The target was a putative collagen-binding domain-containing protein from bacteria.

Target sequence: MRNNLGYTVSYANKMDLAKMTPKGGLSSTGYCLAQTPSVGAEYLVYAPNGGSFTVNLSATTRVLNVEWFDPSSGSTTSGGSVSGGSTQTFTPPFSGDAVLYLVDAAGHN

Starting nanobody, numbered sequentially along the chain: DVQLQASGGGSVQAGGSLRLSCVASQNISNFLIVGWYRQVPGSQRERVALIFVVFIEYAGSVEGRFTISRDNAKNSIYLQMNNLKPEDSAVYYCRAFDGRTYWGQGTQVTVSS

All structures and outcomes described here were computed, and none was measured in an experiment.

The first step, Asn30→Leu in the binder's CDR1, was predicted to be tolerated. Both side chains only grazed the target's Ala12, so the added hydrophobic surface apparently had little to rest against. The starting design remained the best design so far.

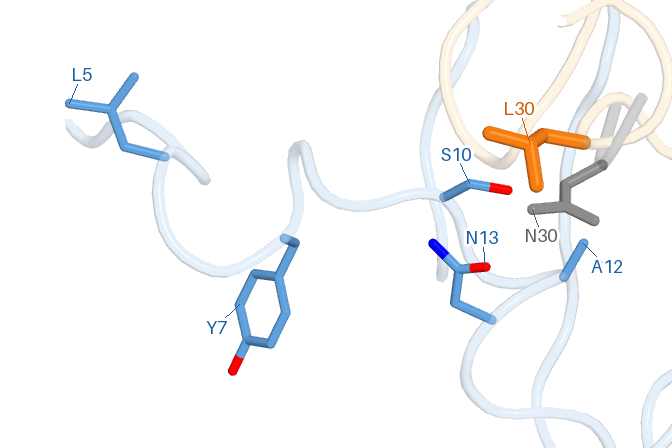
Asn30→Leu near the target's Ser10, Ala12 and Asn13, with the old side chain in gray, the new one in orange and target residues in blue. Throughout, dashed lines are the polar contacts of just the one model drawn; the text goes by what most predictions agree on, which may be fewer bonds.

Step 2 combined Val53→Leu and Glu57→Lys in CDR2 with Thr101→Val in CDR3, for a large predicted loss. Leu53 still met the target's Leu33, but Lys57 gave up the hydrogen bond to the target's Tyr31. Val101, lacking threonine's hydroxyl, lay against the target's Pro71, Ser72 and Gly74 without the former hydrogen bond to the Pro71 backbone. The binder shifted, and its Phe52 left the target's Val45 and Val99. No single change could be blamed, and all were dropped.

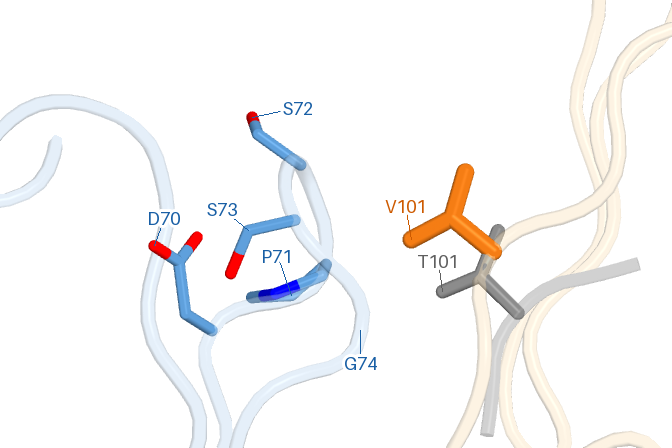
Thr101→Val beside the target's Pro71, Ser72 and Gly74.

Val53→Pro, Phe55→Trp and Asp98→Ser together ranked worse in step 3. The binder's Phe55 had nestled among the target's Pro22, Tyr31, Cys32 and Leu33, whereas Trp55 sat against Tyr46 in a different binding orientation. Pro53 touched the target's Leu33 and Leu44, and position 98 stayed marginal. The larger ring may not have fitted the old site, or proline may have distorted CDR2. The set was discarded.

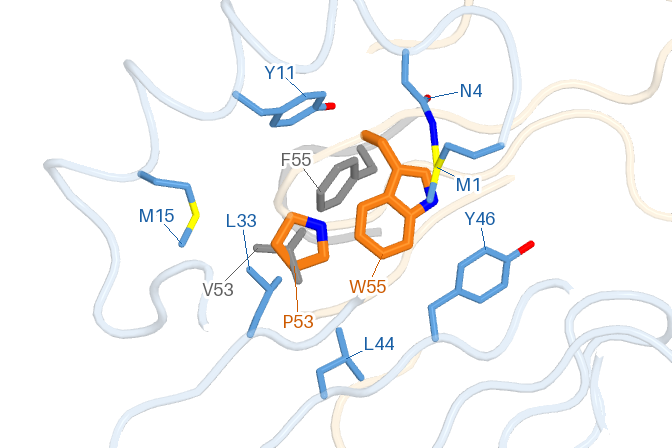
Phe55→Trp and Val53→Pro near the target's Leu33, Leu44 and Tyr46, with the old binder laid onto the new pose.

Step 4, Glu57→Asp, was computed to be neutral and was not kept. The shorter acid preserved the hydrogen bond to the target's Tyr31 and lay against both that residue and Pro48. Although the binder's Phe52 lost touch with the target's Val99, the exact reach of the acid seemed to matter little.

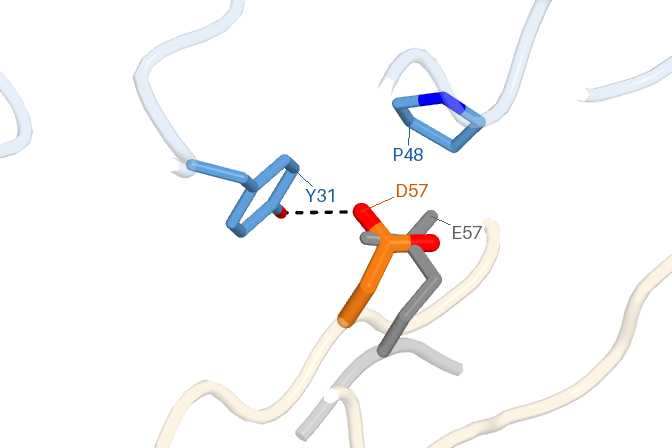
Glu57→Asp beside the target's Tyr31 and Pro48.

In step 5, Asn27→Met, Arg95→Met and Phe97→Asn were predicted to be severely damaging. The binder's Asn27 had made no lasting contact, but Arg95 had hydrogen-bonded to the backbone of the target's Pro71, and Phe97 had covered Phe69 and Pro71. Altering both CDR3 residues may have undermined their hold on this patch. The variant could not be placed reliably, leaving its contacts unknown, and it was rejected.

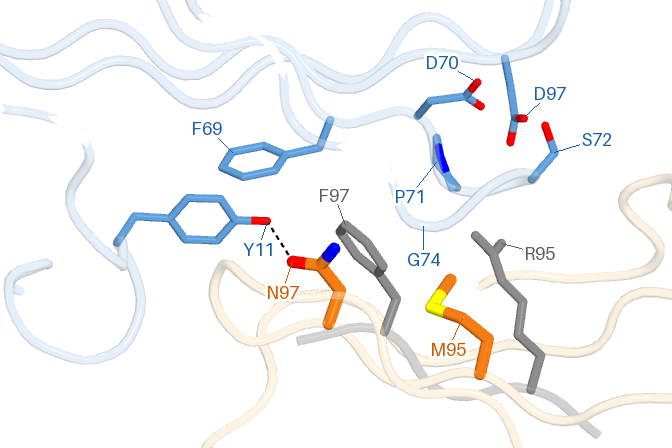
Phe97→Asn and Arg95→Met, shown with the target's Phe69, Pro71 and Asp97.

Phe97→Ser alone, in step 6, ranked about level with the best design so far and was not adopted. Serine still touched the target's Phe69 but no longer Pro71. Meanwhile the binder's Leu32 reached the target's Tyr11, and its Asp98 formed hydrogen bonds to Ser10 and the Tyr11 backbone. These gains may have offset the missing ring, which was evidently dispensable in the model.

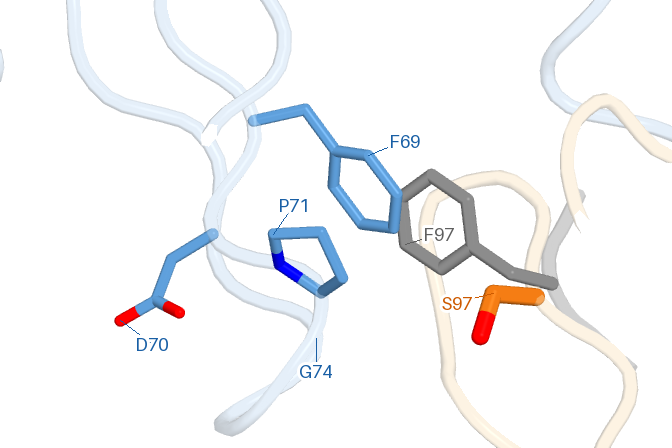
Phe97→Ser next to the target's Phe69 and Pro71.

Step 7 tried Gly99→Val in CDR3, with no clear predicted gain or loss. Glycine had only skimmed the target's Tyr11 and Gly74, while valine rested on Thr8 and Phe69. Elsewhere, the binder's Phe52 lost the target's Val99 and its Arg95 stopped packing against Pro71. The trade appeared even, and glycine stayed.

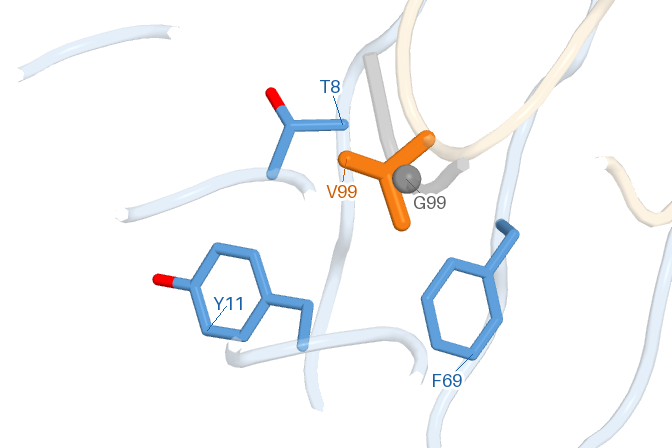
Gly99→Val near the target's Thr8, Tyr11 and Phe69.

Step 8 brought together Phe31→Ser, Phe52→Leu and Arg95→Phe, and was computed to be strongly unfavorable. The binder's position 31 had no stable contact either way. Its Phe52 had spanned the target's Tyr31, Leu44, Val45, Tyr46 and Val99, of which leucine reached only Leu44 and Tyr46. Phe95 leaned on the target's Phe69 but could not supply arginine's hydrogen bond to Pro71.

The binder moved, losing the hydrogen bond from its Glu57 and the packing of its Ile33 and Phe97 on the target's Pro71. New contacts, including a salt bridge from the framework's Arg47 to the target's Asp97, apparently did not compensate. None of the changes was retained.

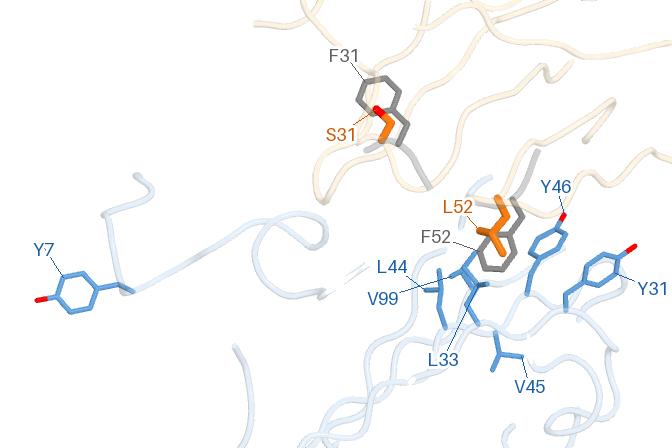
Phe52→Leu and Phe31→Ser, shown with the target's Tyr31, Leu44, Val45, Tyr46 and Val99.

Phe55→Arg, in step 9, was predicted to impair binding greatly and was rejected. It put a flexible, charged side chain in place of the ring that had fitted against the target's Pro22, Tyr31, Cys32 and Leu33, and no dependable binding arrangement emerged. That largely nonpolar site probably suited a flat aromatic ring much better than a charge.

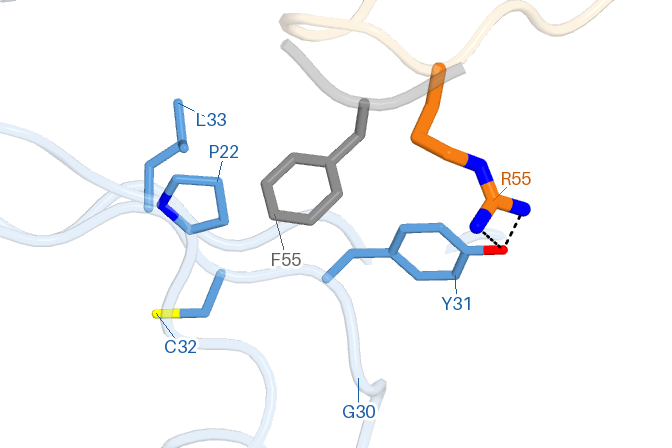
Phe55→Arg, shown with the target's Pro22, Tyr31, Cys32 and Leu33.

Step 10, Phe31→Tyr in the binder's CDR1, left the ranking essentially unchanged. Neither ring engaged the target consistently, so the added hydroxyl had no evident partner there. The change was not carried forward.

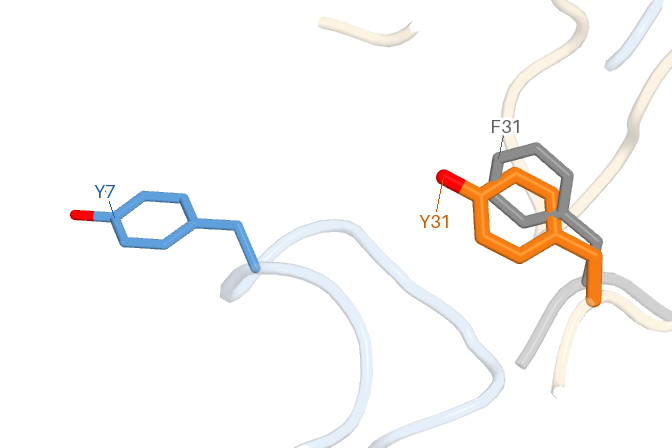
The binder's Phe31→Tyr change, shown with the target's Tyr7.

Step 11 tested Phe52→Leu by itself and gave a predicted loss. Of the broad strand surface that phenylalanine had covered, leucine held only the target's Tyr46. The binder's Leu32 picked up the target's Tyr11 and its Phe97 picked up Gly74, but hydrophobicity without the wide ring seemed insufficient, and Phe52 stayed. The loss was smaller than in step 8, suggesting that the accompanying changes had added to the damage there.

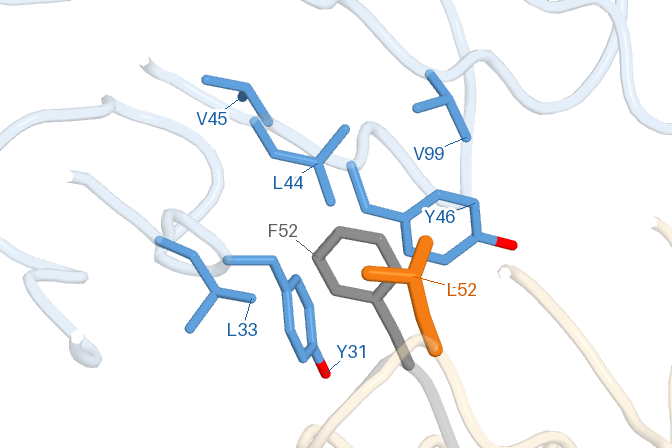
Phe52→Leu against the target's Tyr31, Leu44, Val45 and Tyr46.

In step 12, Phe31→Leu, Ile56→His and Glu57→Leu were predicted to improve binding. The binder's Leu31 remained out of steady contact, and His56, like isoleucine, only brushed the target's Tyr31. Leu57 exchanged glutamate's hydrogen bond for packing against that tyrosine while keeping Pro48, and the binder's Phe52 gained the target's Leu33.

Tyrosine and proline rings offer good surfaces for a nonpolar side chain, which also avoids the cost of partly burying a charge. Leu57 was therefore a plausible contributor, though it was never tested alone. All three changes were carried forward in what became the best design so far.

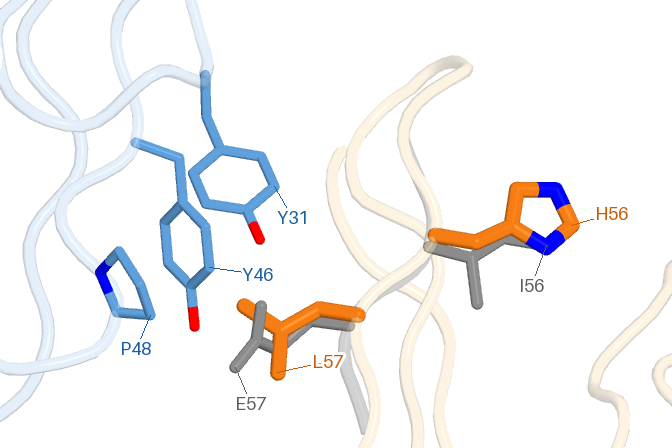
Glu57→Leu and Ile56→His near the target's Tyr31, Tyr46 and Pro48.

Step 13 applied Leu32→Val, Phe55→Tyr and His56→Leu, which were predicted to be tolerated as a group. Tyr55 kept the ring's contacts and added hydrogen bonds to the backbone of the target's Gly24 and Cys32. Val32, shorter than leucine, gave up packing on the target's Ala12 and Met15 and only grazed Ala12 and Leu44. Position 56 remained peripheral. A benefit from the hydroxyl might have been canceled by looser CDR1 packing, but the effects were not separated, and the set was not kept.

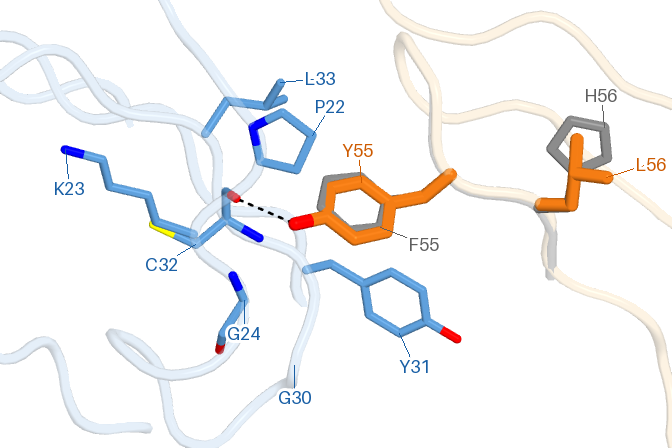
Phe55→Tyr and His56→Leu near the target's Pro22, Gly24, Tyr31, Cys32 and Leu33.

Phe97→Val, in step 14, produced a predicted gain and gave a new best design so far. Valine let go of the target's Asp70 but kept both Phe69 and Pro71, whereas serine had earlier kept only Phe69. The binder's Thr101 gained a backbone-to-backbone hydrogen bond with Pro71. Its Leu32 moved off the target's Met15 to reach Tyr11 and Leu44, while its Phe52 lost Leu33 and Val45. A compact nonpolar residue may have let CDR3 settle more closely while preserving the useful packing.

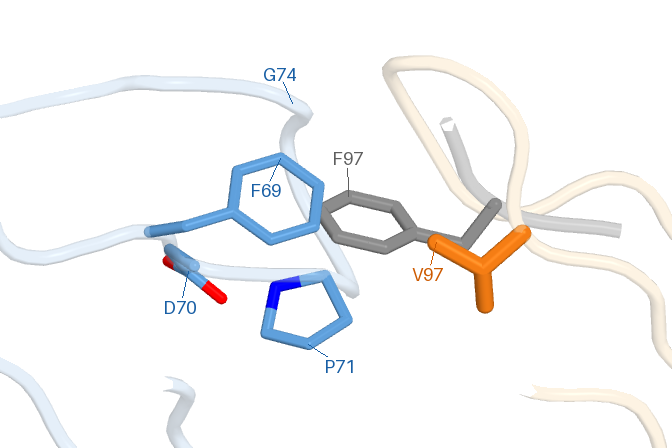
Phe97→Val beside the target's Phe69, Asp70 and Pro71.

Step 15, Gly99→His, ranked worse and was dropped. Glycine had lightly touched the target's Phe69 and Gly74, while histidine lay on Ser10 and Tyr11. The binder's Arg95 gained a hydrogen bond to the backbone of the target's Pro71, but Thr101 lost its backbone-to-backbone bond there. Accommodating the ring may have pulled CDR3 out of its preferred position.

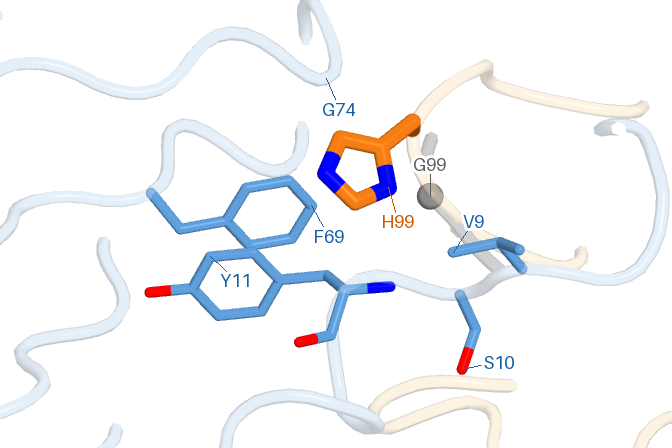
Gly99→His near the target's Ser10, Tyr11 and Phe69.

Leu32→Phe, Phe55→Leu and Thr101→Gly, combined in step 16, were predicted to be highly damaging. The binder adopted another orientation, with Phe32 on the target's Tyr31 instead of Tyr11, Ala12 and Leu44. Leu55 abandoned the site around the target's Pro22 for Val9, Tyr11, Leu44 and Phe69, and Gly101 lost threonine's hydrogen bonds to Pro71. All three loops had been altered at contact points, so the cause could not be narrowed down. The changes were discarded.

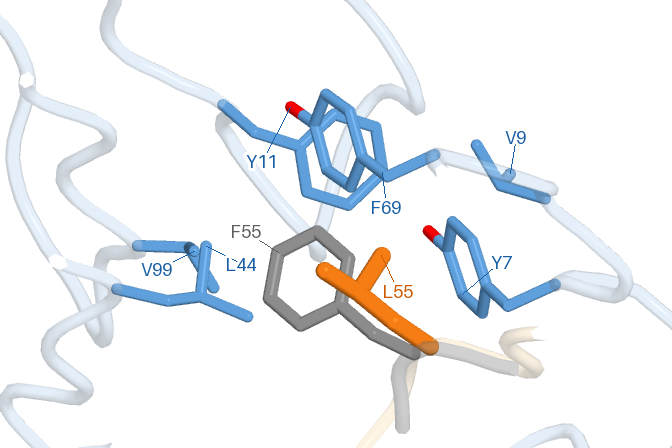
Phe55→Leu near the target's Val9, Tyr11, Leu44 and Phe69, with the old binder laid onto the new pose.

Step 17, Phe55→Ala, brought a large predicted loss and was also set aside. A methyl group could hardly replace the ring's packing against the target's Pro22, Gly24, Tyr31, Cys32 and Leu33, and the binder had no reliable placement. Since alanine added neither bulk nor charge, this suggested that the ring itself was an anchor.

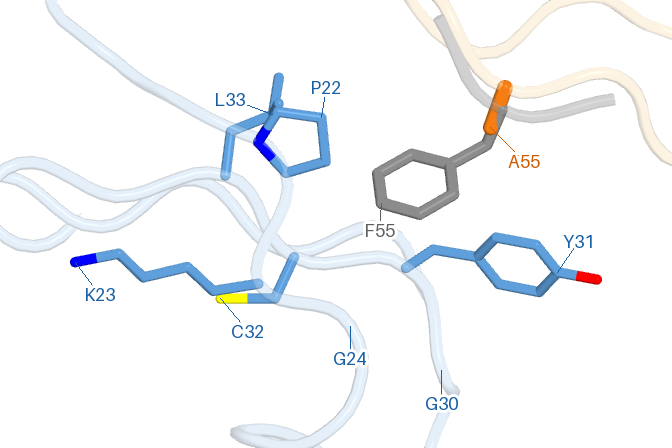
Phe55→Ala near the target's Pro22, Gly24, Tyr31, Cys32 and Leu33, with the variant laid onto the earlier design's pose.

Gly99→Arg, in step 18, was computed to be neutral and was not adopted. Arginine reached beyond glycine's light contacts to lie along the target's Thr8 and Val9, but came close to the like-charged Arg2. Packing and repulsion may have balanced. With valine and arginine both tolerated here, size alone did not explain the predicted loss with histidine.

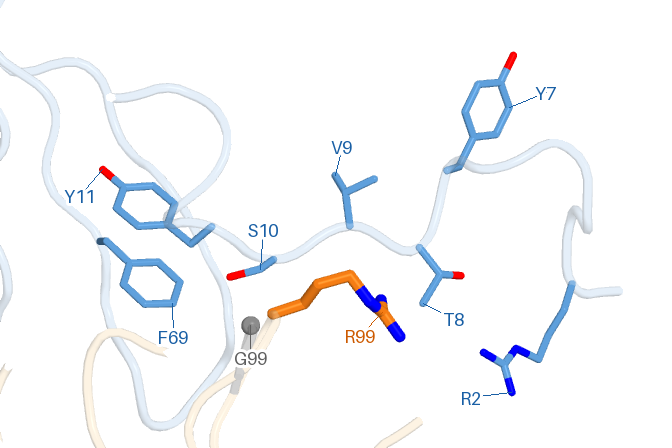
Gly99→Arg near the target's Arg2, Thr8 and Val9.

The best design overall came from step 14 and carried Phe31→Leu, Ile56→His, Glu57→Leu and Phe97→Val. It ranked far better than the start, and its interface was predicted with confidence.

Final sequence: DVQLQASGGGSVQAGGSLRLSCVASQNISNLLIVGWYRQVPGSQRERVALIFVVFHLYAGSVEGRFTISRDNAKNSIYLQMNNLKPEDSAVYYCRAVDGRTYWGQGTQVTVSS

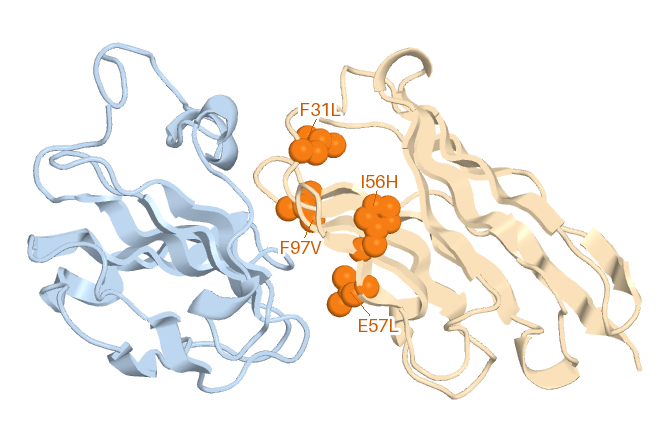
The whole final complex, with the target in pale blue, the binder in pale orange and the side chains that differ from the start as orange spheres.

For this target, the predictions favored aromatic anchors in CDR2. Binder position 55 was best served by phenylalanine against the target's Pro22, Gly24, Tyr31, Cys32 and Leu33, with tyrosine a possible alternative tested only alongside other changes. Position 52 favored phenylalanine across the target's Tyr31, Leu44 and Tyr46. At position 57, over the target's Tyr31 and Pro48, leucine belonged to a favorable combination, so the acid's hydrogen bond appeared unnecessary.

In CDR3, the predictions favored a compact nonpolar valine at position 97 against the target's Phe69 and Pro71. The final model also had the binder's Thr101 hydrogen-bonded to the Pro71 backbone and its Arg95 in a salt bridge with the target's Asp97. Further support came from the binder's Leu32 on the target's Tyr11, Ala12 and Leu44, from its Ile33 and Leu50 on Tyr46, and from its Arg47 hydrogen-bonding to the Pro48 backbone and Asn49.

The clearest predicted liabilities were arginine or alanine at binder position 55, leucine at 52 and histidine at 99. Every combination that replaced the binder's Arg95 or Thr101 also ranked far worse, though neither was changed alone. Single changes at the peripheral positions 30 and 31 offered no predicted benefit, and extra contacts from position 99 never improved the ranking.